Client: How can a binder satisfy a helical surface that mixes glutamates, arginines and glutamines with exposed hydrophobic side chains? My target is a YlbF family regulator from Halanaerobium, and my binder is a nanobody.

Target: MSKISEKAQELGQLLINSEEYLKMEKAEESLENDEKAVEMLNNFEEKQQEFANDRSNQELRTELQSLQKEMLKNDKINNYFQTQQQFGKLMDTINHEISHILNPDQGCCSSDEGCCS

Starting nanobody: QVQLQESGGGLVQPGGSLRLSCAASGLTGRIDEMGWFRQAPGKEREFVAMIDLSYGKADYADSVKGRFTISRDNGKNTVYLQMDSLKPEDTAVYYCAALVEFPRRKGGSFGLWSWGQGTQVTVSS

Predicted starting complex, target first:
């Protein structure tokens, strides 16, 4: 196993023990154990597949947007997305640290927060 | 949330061309598809073009086939819409849309749609 691979595994262990990861894991578990929330996700995915096969169908698009709006009002689903965003921010920070070292002349600009995250 | 920023709109004469771009930014899951919808005054938002970011397969509304080309920028979450042979009927606000997927513990994934604020395209003599 290379030195780089060993360090990647160490980072992975730190990530799975991070507050962000543990909150995301707990939120996902809470979501998957809620039958109503899971039903909403399944209904949305069925409608998304119908839309993918008929993208010019405006009624399907409108239904899908309404289902998404209702789905995001569910506390378990909304909390899951909030924790996903927080873990994504942690991952984005890691990626920027690596990218900065590999490409030091690109500066520190990222997403919509200007130069640095 | 994924944030989508459109650019490249403007005023052009019939028969002219424009190139729209859309860049996704923010804290994202994996973007599965990106594309364009448009809304003319007094009409409902309608599909224009969509591209799968993994495989590059494009899909077009019948009304724009052969005139519009969607493409992606490898290594970036950015798509382009090359609009040629523009007609007055193409006048609309063009919205970028992205399907962002999130994994599920029991396998598969589910997606959520994100939309941009739109860019105006006006085709007029």
């Amino acid at each position: 196993m290379s030195k780089i691979s060993e360090k990647a595994q160490e980072l992975g262990q730190l990530l799975i023990n991070s507050e962000e990861y543990l909150k995301m894991e707990k939120a996902e578990e809470s979501l998957e154990n809620d039958e109503k929330a899971v039903e909403m996700l399944n209904n949305f995915e069925e409608k998304q597949q119908e839309f993918a096969n008929d993208r010019s169908n405006q009624e399907l698009r409108t239904e899908l947007q309404s289902l998404q709006k209702e789905m995001l009002k569910n506390d378990k689903i909304n909390n899951y997305f909030q924790t996903q965003q927080q873990f994504g921010k942690l991952m984005d920070t890691i990626n920027h640290e690596i990218s900065h070292i590999l490409n030091p002349d690109q500066g520190c600009c990222s997403s919509d927060e200007g130069c640095c995250s | 949330q994924v944030q989508l920023q459109e650019s490249g709109g403007g005023l052009v004469q019939p028969g002219g061309s424009l190139r729209l771009s859309c860049a996704a930014s923010g804290l994202t899951g994996r973007i599965d598809e990106m594309g364009w919808f448009r809304q003319a005054p007094g009409k409902e938002r309608e599909f224009v073009a969509m591209i799968d970011l993994s495989y590059g397969k494009a899909d077009y509304a019948d009304s724009v086939k052969g005139r519009f080309t969607i493409s992606r920028d490898n290594g970036k979450n950015t798509v382009y819409l090359q609009m040629d042979s523009l007609k007055p009927e193409d006048t609309a606000v063009y919205y970028c849309a992205a399907l962002v997927e999130f994994p599920r513990r029991k396998g598969g994934s589910f997606g959520l749609w994100s939309w941009g604020q739109g860019t105006q395209v006006t085709v007029s003599s």

Consultant: It has to cover the nonpolar patches while finding partners for any polar groups it buries. Every structure and binding effect here is computed, not measured. Numbering is sequential along each chain, with no antibody scheme, and mutations are always in the binder. Each step is compared with the working design, the best so far.

Client: Does M50Y/R105N undermine what the starting design does well?

Consultant: Yes, predicted binding falls. In CDR3, R105 forms salt bridges with target E25 and E28, whereas neutral asparagine keeps only hydrogen bonds and packing with E28. In CDR2, tyrosine rests against target R55 as methionine does, but binder D59 loses its salt bridge there. Lost charge pairing is a plausible cause, though either mutation could be responsible.

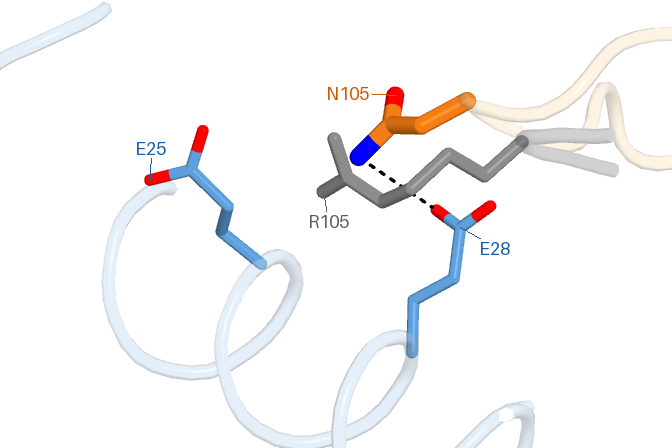
R105N is shown with target E25 and E28, with the old side chain gray, the new one orange and target residues blue. These views use one predicted model apiece and draw its polar contacts as dashes; only those that persist from model to model count as bonds in the text.

Client: How does G26L/P103I/R104K rate: better, worse or equivalent?

Consultant: Worse, as modelled. In CDR3, lysine keeps the charge of R104 but loses its salt bridge to target E32 and hydrogen bond to N42, suggesting that arginine's reach and shape matter. Neighboring I103 also loses proline's backbone hydrogen bond to target Y80. Position 26, in CDR1, makes no lasting contact either way.

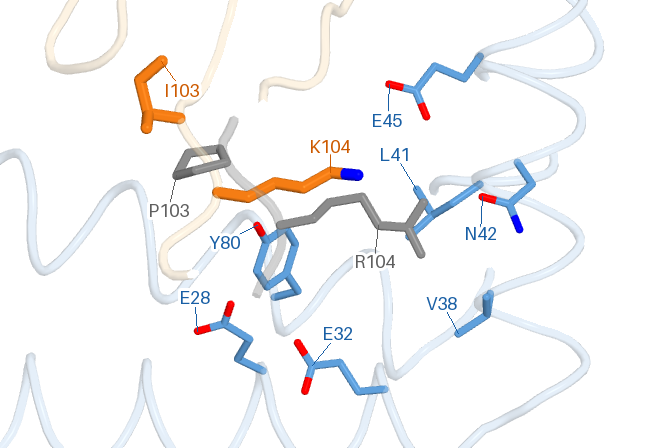
R104K and P103I are shown with target E32, N42, E45 and Y80.

Client: Should I prioritize F110I when choosing binders to make?

Consultant: Yes, predicted binding rises, and it joins the working design. This CDR3 position still sits against target L41, Y80 and F81, while giving up E45, and binder F102 gains contact with target Y80. The smaller, branched side chain may fit this hydrophobic patch more comfortably.

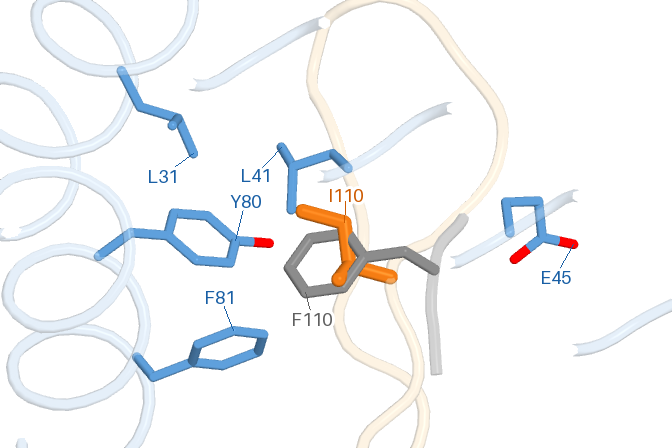
F110I is shown with target L41, E45, Y80 and F81.

Client: Does G111Y make the binder less effective?

Consultant: No, it is predicted to be about as effective, and is not kept. This CDR3 glycine only grazes target F44 and Q48, while tyrosine lies against Q48 and makes a backbone hydrogen bond to it. The binder also shifts, gaining salt bridges to target R55 and R61 but losing some framework contacts, which may cancel the gains.

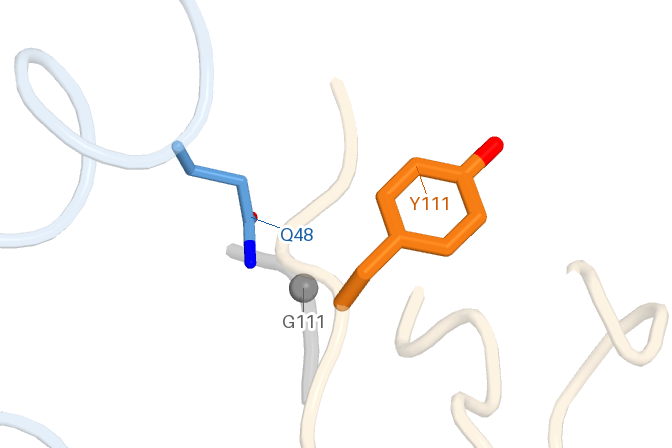
G111Y is shown with target Q48.

Client: If M50N/P103F were the only difference from the working design, would binding stay the same?

Consultant: No, it is expected to decrease. Asparagine largely gives up methionine's contact with target R55. F103 keeps the backbone hydrogen bond to target Y80 and adds one to Q84, but the framework loses its packing against target F51 and a hydrogen bond to R61. Those losses may outweigh the additions.

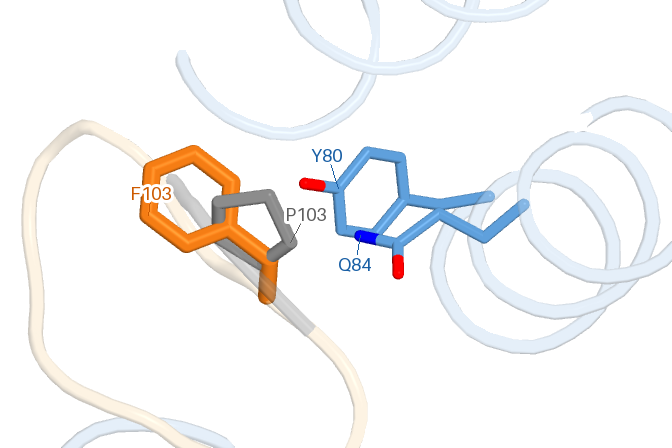
P103F is shown with target Y80 and Q84.

Client: Does E33G bring about stronger binding?

Consultant: No, modelled binding weakens. E33, in CDR1, forms a salt bridge with target R55, and glycine offers nothing in its place. As the only mutation in this step, it suggests the charge pair is useful, although several CDR3 contacts also rearrange.

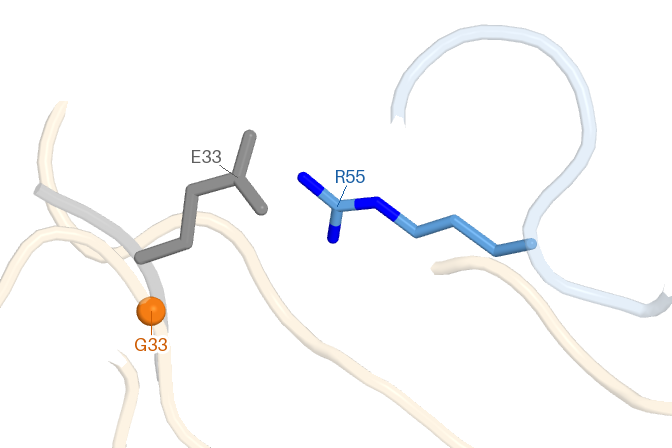
E33G is shown with target R55.

Client: Does W113V undermine the working design?

Consultant: Yes, according to the prediction. This CDR3 tryptophan lies against target F51 and L64 and hydrogen-bonds to Q48. Valine retains only the backbone hydrogen bond to target Q68. It is probably too short to cover that surface, and its side chain has no hydrogen-bond donor.

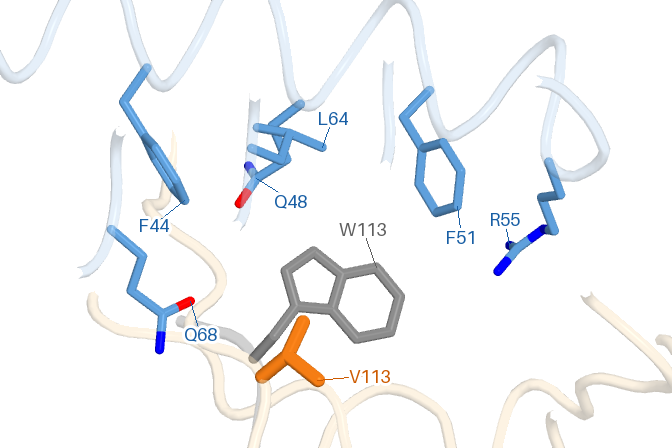
W113V is shown with target Q48, F51, L64 and Q68.

Client: Is R30M/F102Y a better, worse or equivalent binder?

Consultant: A better one, by prediction, and both mutations carry forward. In CDR3, Y102 keeps the ring's contacts with target F81 and Q84, trades Y80 for Q85, and hydrogen-bonds to Q85. Tyrosine plausibly suits this boundary between aromatic and polar residues. In CDR1, M30 brushes target Q84 and G88 where arginine has no stable contact, so the credit cannot be assigned to either alone.

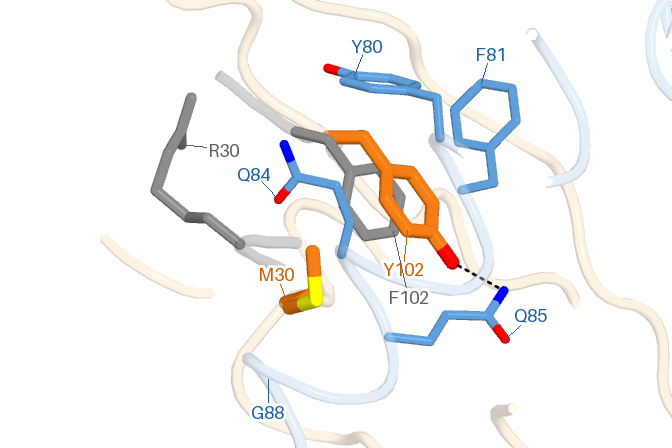
F102Y and R30M are shown with target F81, Q84, Q85 and G88.

Client: Should L112D be a priority?

Consultant: No, predicted binding falls. This CDR3 leucine nestles against target F44, Q68 and F81. Aspartate exchanges all that packing for a hydrogen bond to Q68, and probably pays to shed water from its charge beside aromatic rings.

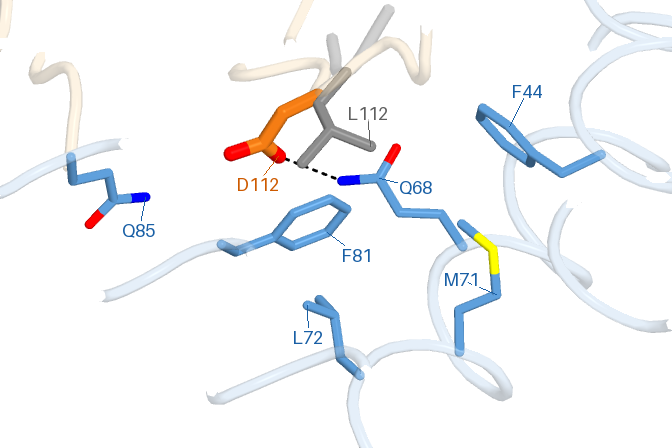
L112D is shown with target F44, Q68 and F81.

Client: Does G26K/R104Y/L112V render the binder less effective?

Consultant: Yes, less effective in the model. Y104 spreads over target E28, L31, E32, L41 and Y80, but lacks arginine's salt bridges to E32 and E45 and hydrogen bond to N42. The shorter V112 no longer reaches target F44, and K26 loses glycine's faint contact with target D92. The extra packing apparently cannot repay the combined losses.

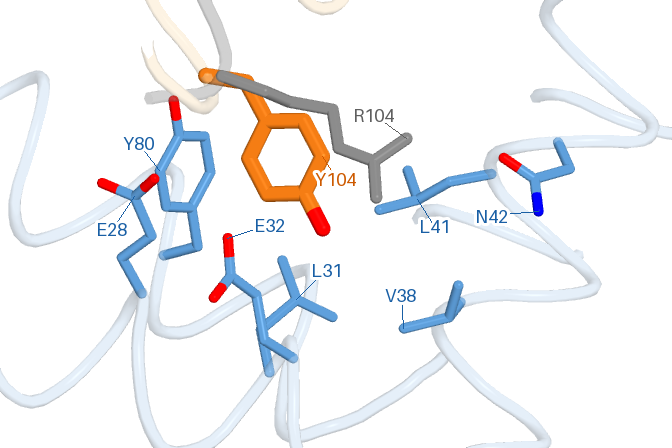
R104Y is shown with target E28, L31, E32, L41, N42 and Y80.

Client: With E101R/G111Y as the only difference, would binding remain the same?

Consultant: Yes, it is expected to stay about level, so the working design is unchanged. Position 101, in CDR3, has no persistent target contact with either charge. Y111 keeps the backbone hydrogen bond that glycine now makes to target Q48 and adds packing there, while binder W113 loses touch with target R55.

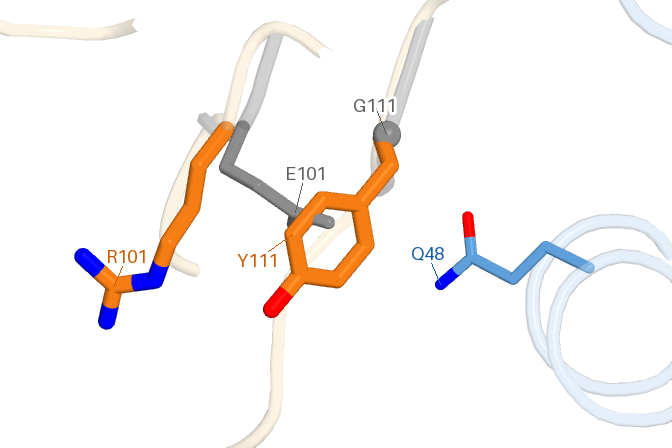
G111Y and E101R are shown with target Q48.

Client: Does G111M give stronger binding than the working design?

Consultant: No, computed binding weakens. Methionine keeps the backbone hydrogen bond to target Q48 without adding packing. The binder shifts, and its L27 and F37 lose contacts while new salt bridges form. A shift also accompanies the first, neutral G111Y step, so movement alone does not explain this result.

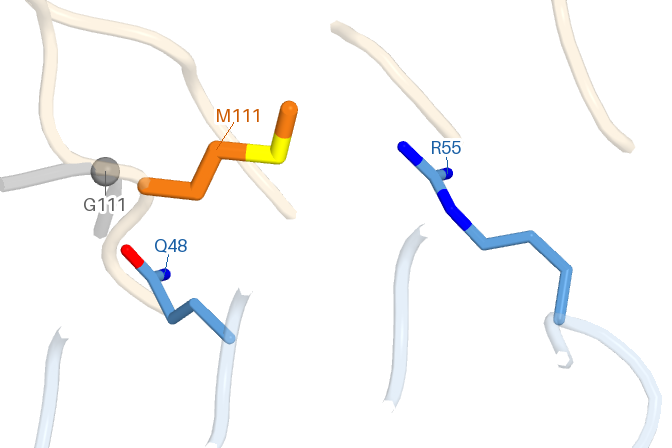
G111M is shown with target Q48 and R55.

Client: Does P103S/G108S/S109D undermine what already works?

Consultant: No, it is predicted to build on it, and all three CDR3 mutations enter the working design. S108 gains packing and a backbone hydrogen bond with target E45, where glycine has no steady partner. S103 preserves the backbone bonds to target Y80 and Q84, and D109 the one to target Q48. Binder R105 also gains a salt bridge to target E28. The loop may be better seated, but no single mutation is isolated.

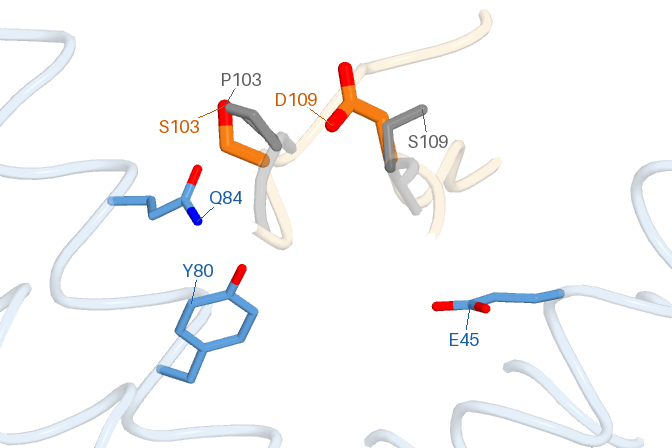
P103S and S109D are shown with target E45, Y80 and Q84.

Client: How would you evaluate G29R/Y102P: better, worse or equivalent?

Consultant: Far worse, as predicted. In CDR1, R29 turns a glancing contact with target D92 into a salt bridge. However, P102 keeps only target F81, losing Q84 and Q85, and binder S103 loses both backbone hydrogen bonds. Proline removes the aromatic ring and restricts the backbone, which may distort this stretch.

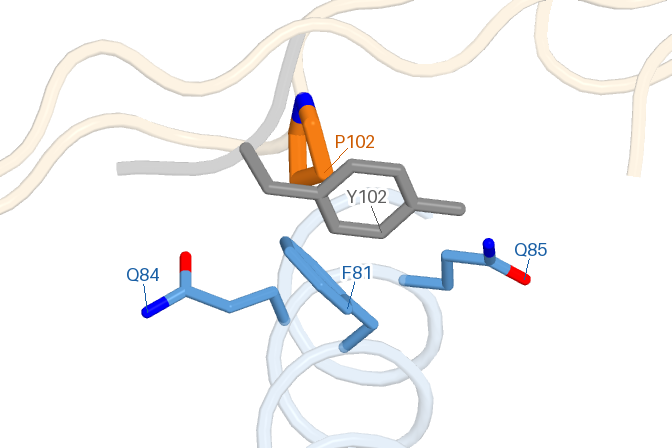
Y102P is shown with target F81, Q84 and Q85.

Client: Should I prioritize D109H/I110Y/W113Q?

Consultant: No, expected binding drops. H109 loses the backbone hydrogen bond to target Q48, and Q113 loses tryptophan's packing against target F51. Y110 touches the same residues as isoleucine, but binder R104 loses contacts with target L41, N42 and E45. The larger ring may crowd the loop, though any of the three could contribute.

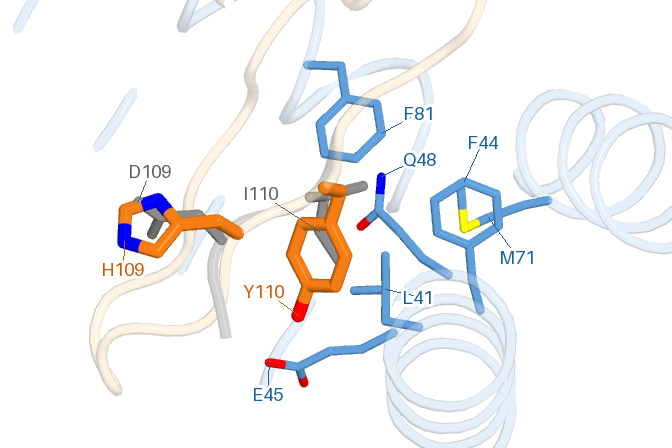
I110Y and D109H are shown with target L41, F44, E45, Q48 and F81.

Client: Does G29D/E33T/R105I leave the binder less effective?

Consultant: Yes, far less effective in the prediction. T33 loses the salt bridge to target R55, and I105 loses those to target E25 and E28. D29 gains a hydrogen bond to target N95 but puts a negative charge beside target D92. These electrostatic penalties probably add up.

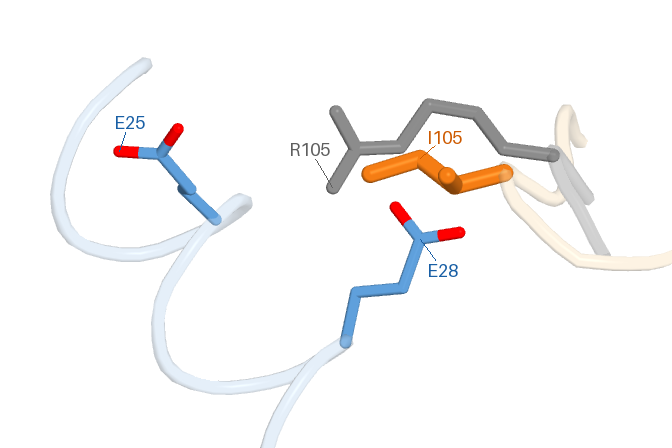
R105I is shown with target E25 and E28.

Client: Would binding stay the same with only G29A/R104M/K106E?

Consultant: No, it is predicted to decrease. M104 rests against target Y80 and loses arginine's bonds to E32, N42 and E45. In CDR3, K106 lies against target E32, so glutamate there brings like charges together. A29, like glycine, only skims target D92. The loop likely becomes a poorer match for this acidic patch.

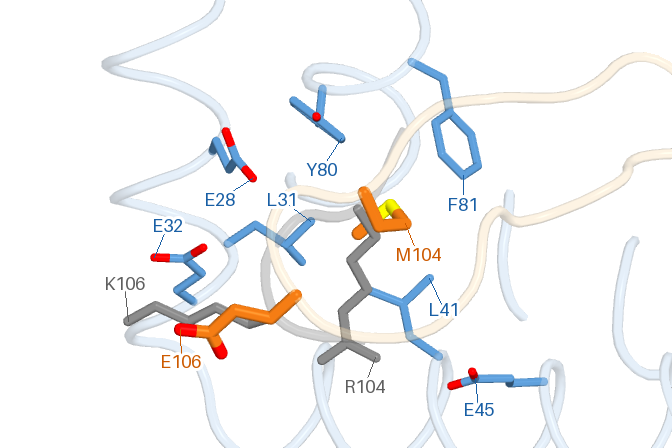
R104M and K106E are shown with target E32, L41, E45 and Y80.

Client: Does Y102R bring about stronger binding?

Consultant: No, predicted binding weakens greatly. Arginine still touches target F81 and Q84 but loses tyrosine's packing and hydrogen bond with Q85. This single mutation suggests that an uncharged aromatic ring suits the spot much better than a flexible, charged chain.

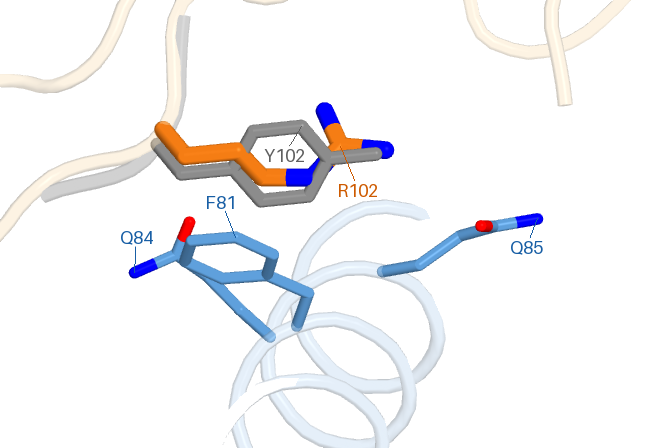
Y102R is shown with target F81, Q84 and Q85.

Client: Which design comes out best overall?

Consultant: The one carrying R30M/F102Y/P103S/G108S/S109D/F110I. It is predicted to bind far better than the start, with a confidently modelled interface.

Final nanobody: QVQLQESGGGLVQPGGSLRLSCAASGLTGMIDEMGWFRQAPGKEREFVAMIDLSYGKADYADSVKGRFTISRDNGKNTVYLQMDSLKPEDTAVYYCAALVEYSRRKGSDIGLWSWGQGTQVTVSS

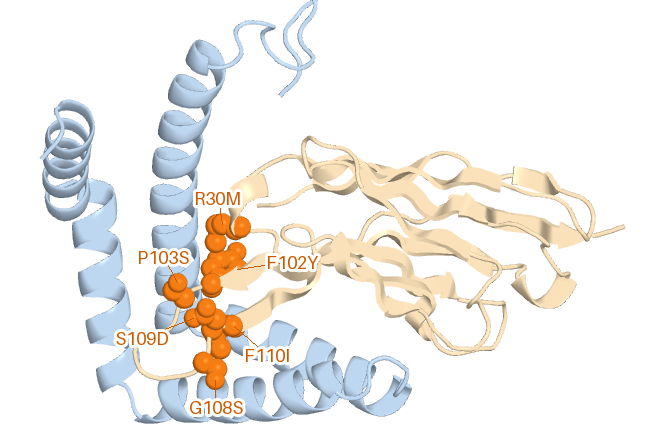
The final complex is shown with the target pale blue, the binder pale orange and side chains that differ from the start as orange spheres.

Client: What does this target want from a binder?

Consultant: The predictions favor a CDR3 that covers the hydrophobic surface with well-fitted side chains. That means isoleucine at 110 and leucine at 112 over the patch formed by target L41, F44 and F81, tryptophan at 113 against target F51, and an aromatic at 102, where tyrosine also bonds to target Q85.

Around that core, they favor complementary charges: binder E33 for target R55, binder R104 for target E32 and E45, and binder R105 for target E25 and E28. The evidence for those arginines comes from combined mutations, as does that for the small polar set S103, S108 and D109, which makes backbone hydrogen bonds.

They argue against aspartate at 112, arginine or proline at 102, smaller residues at 113, and acidic side chains facing target E32 or D92. Extra contact alone is no guarantee: at 111, tyrosine brings no predicted gain and methionine a loss, so glycine can stay.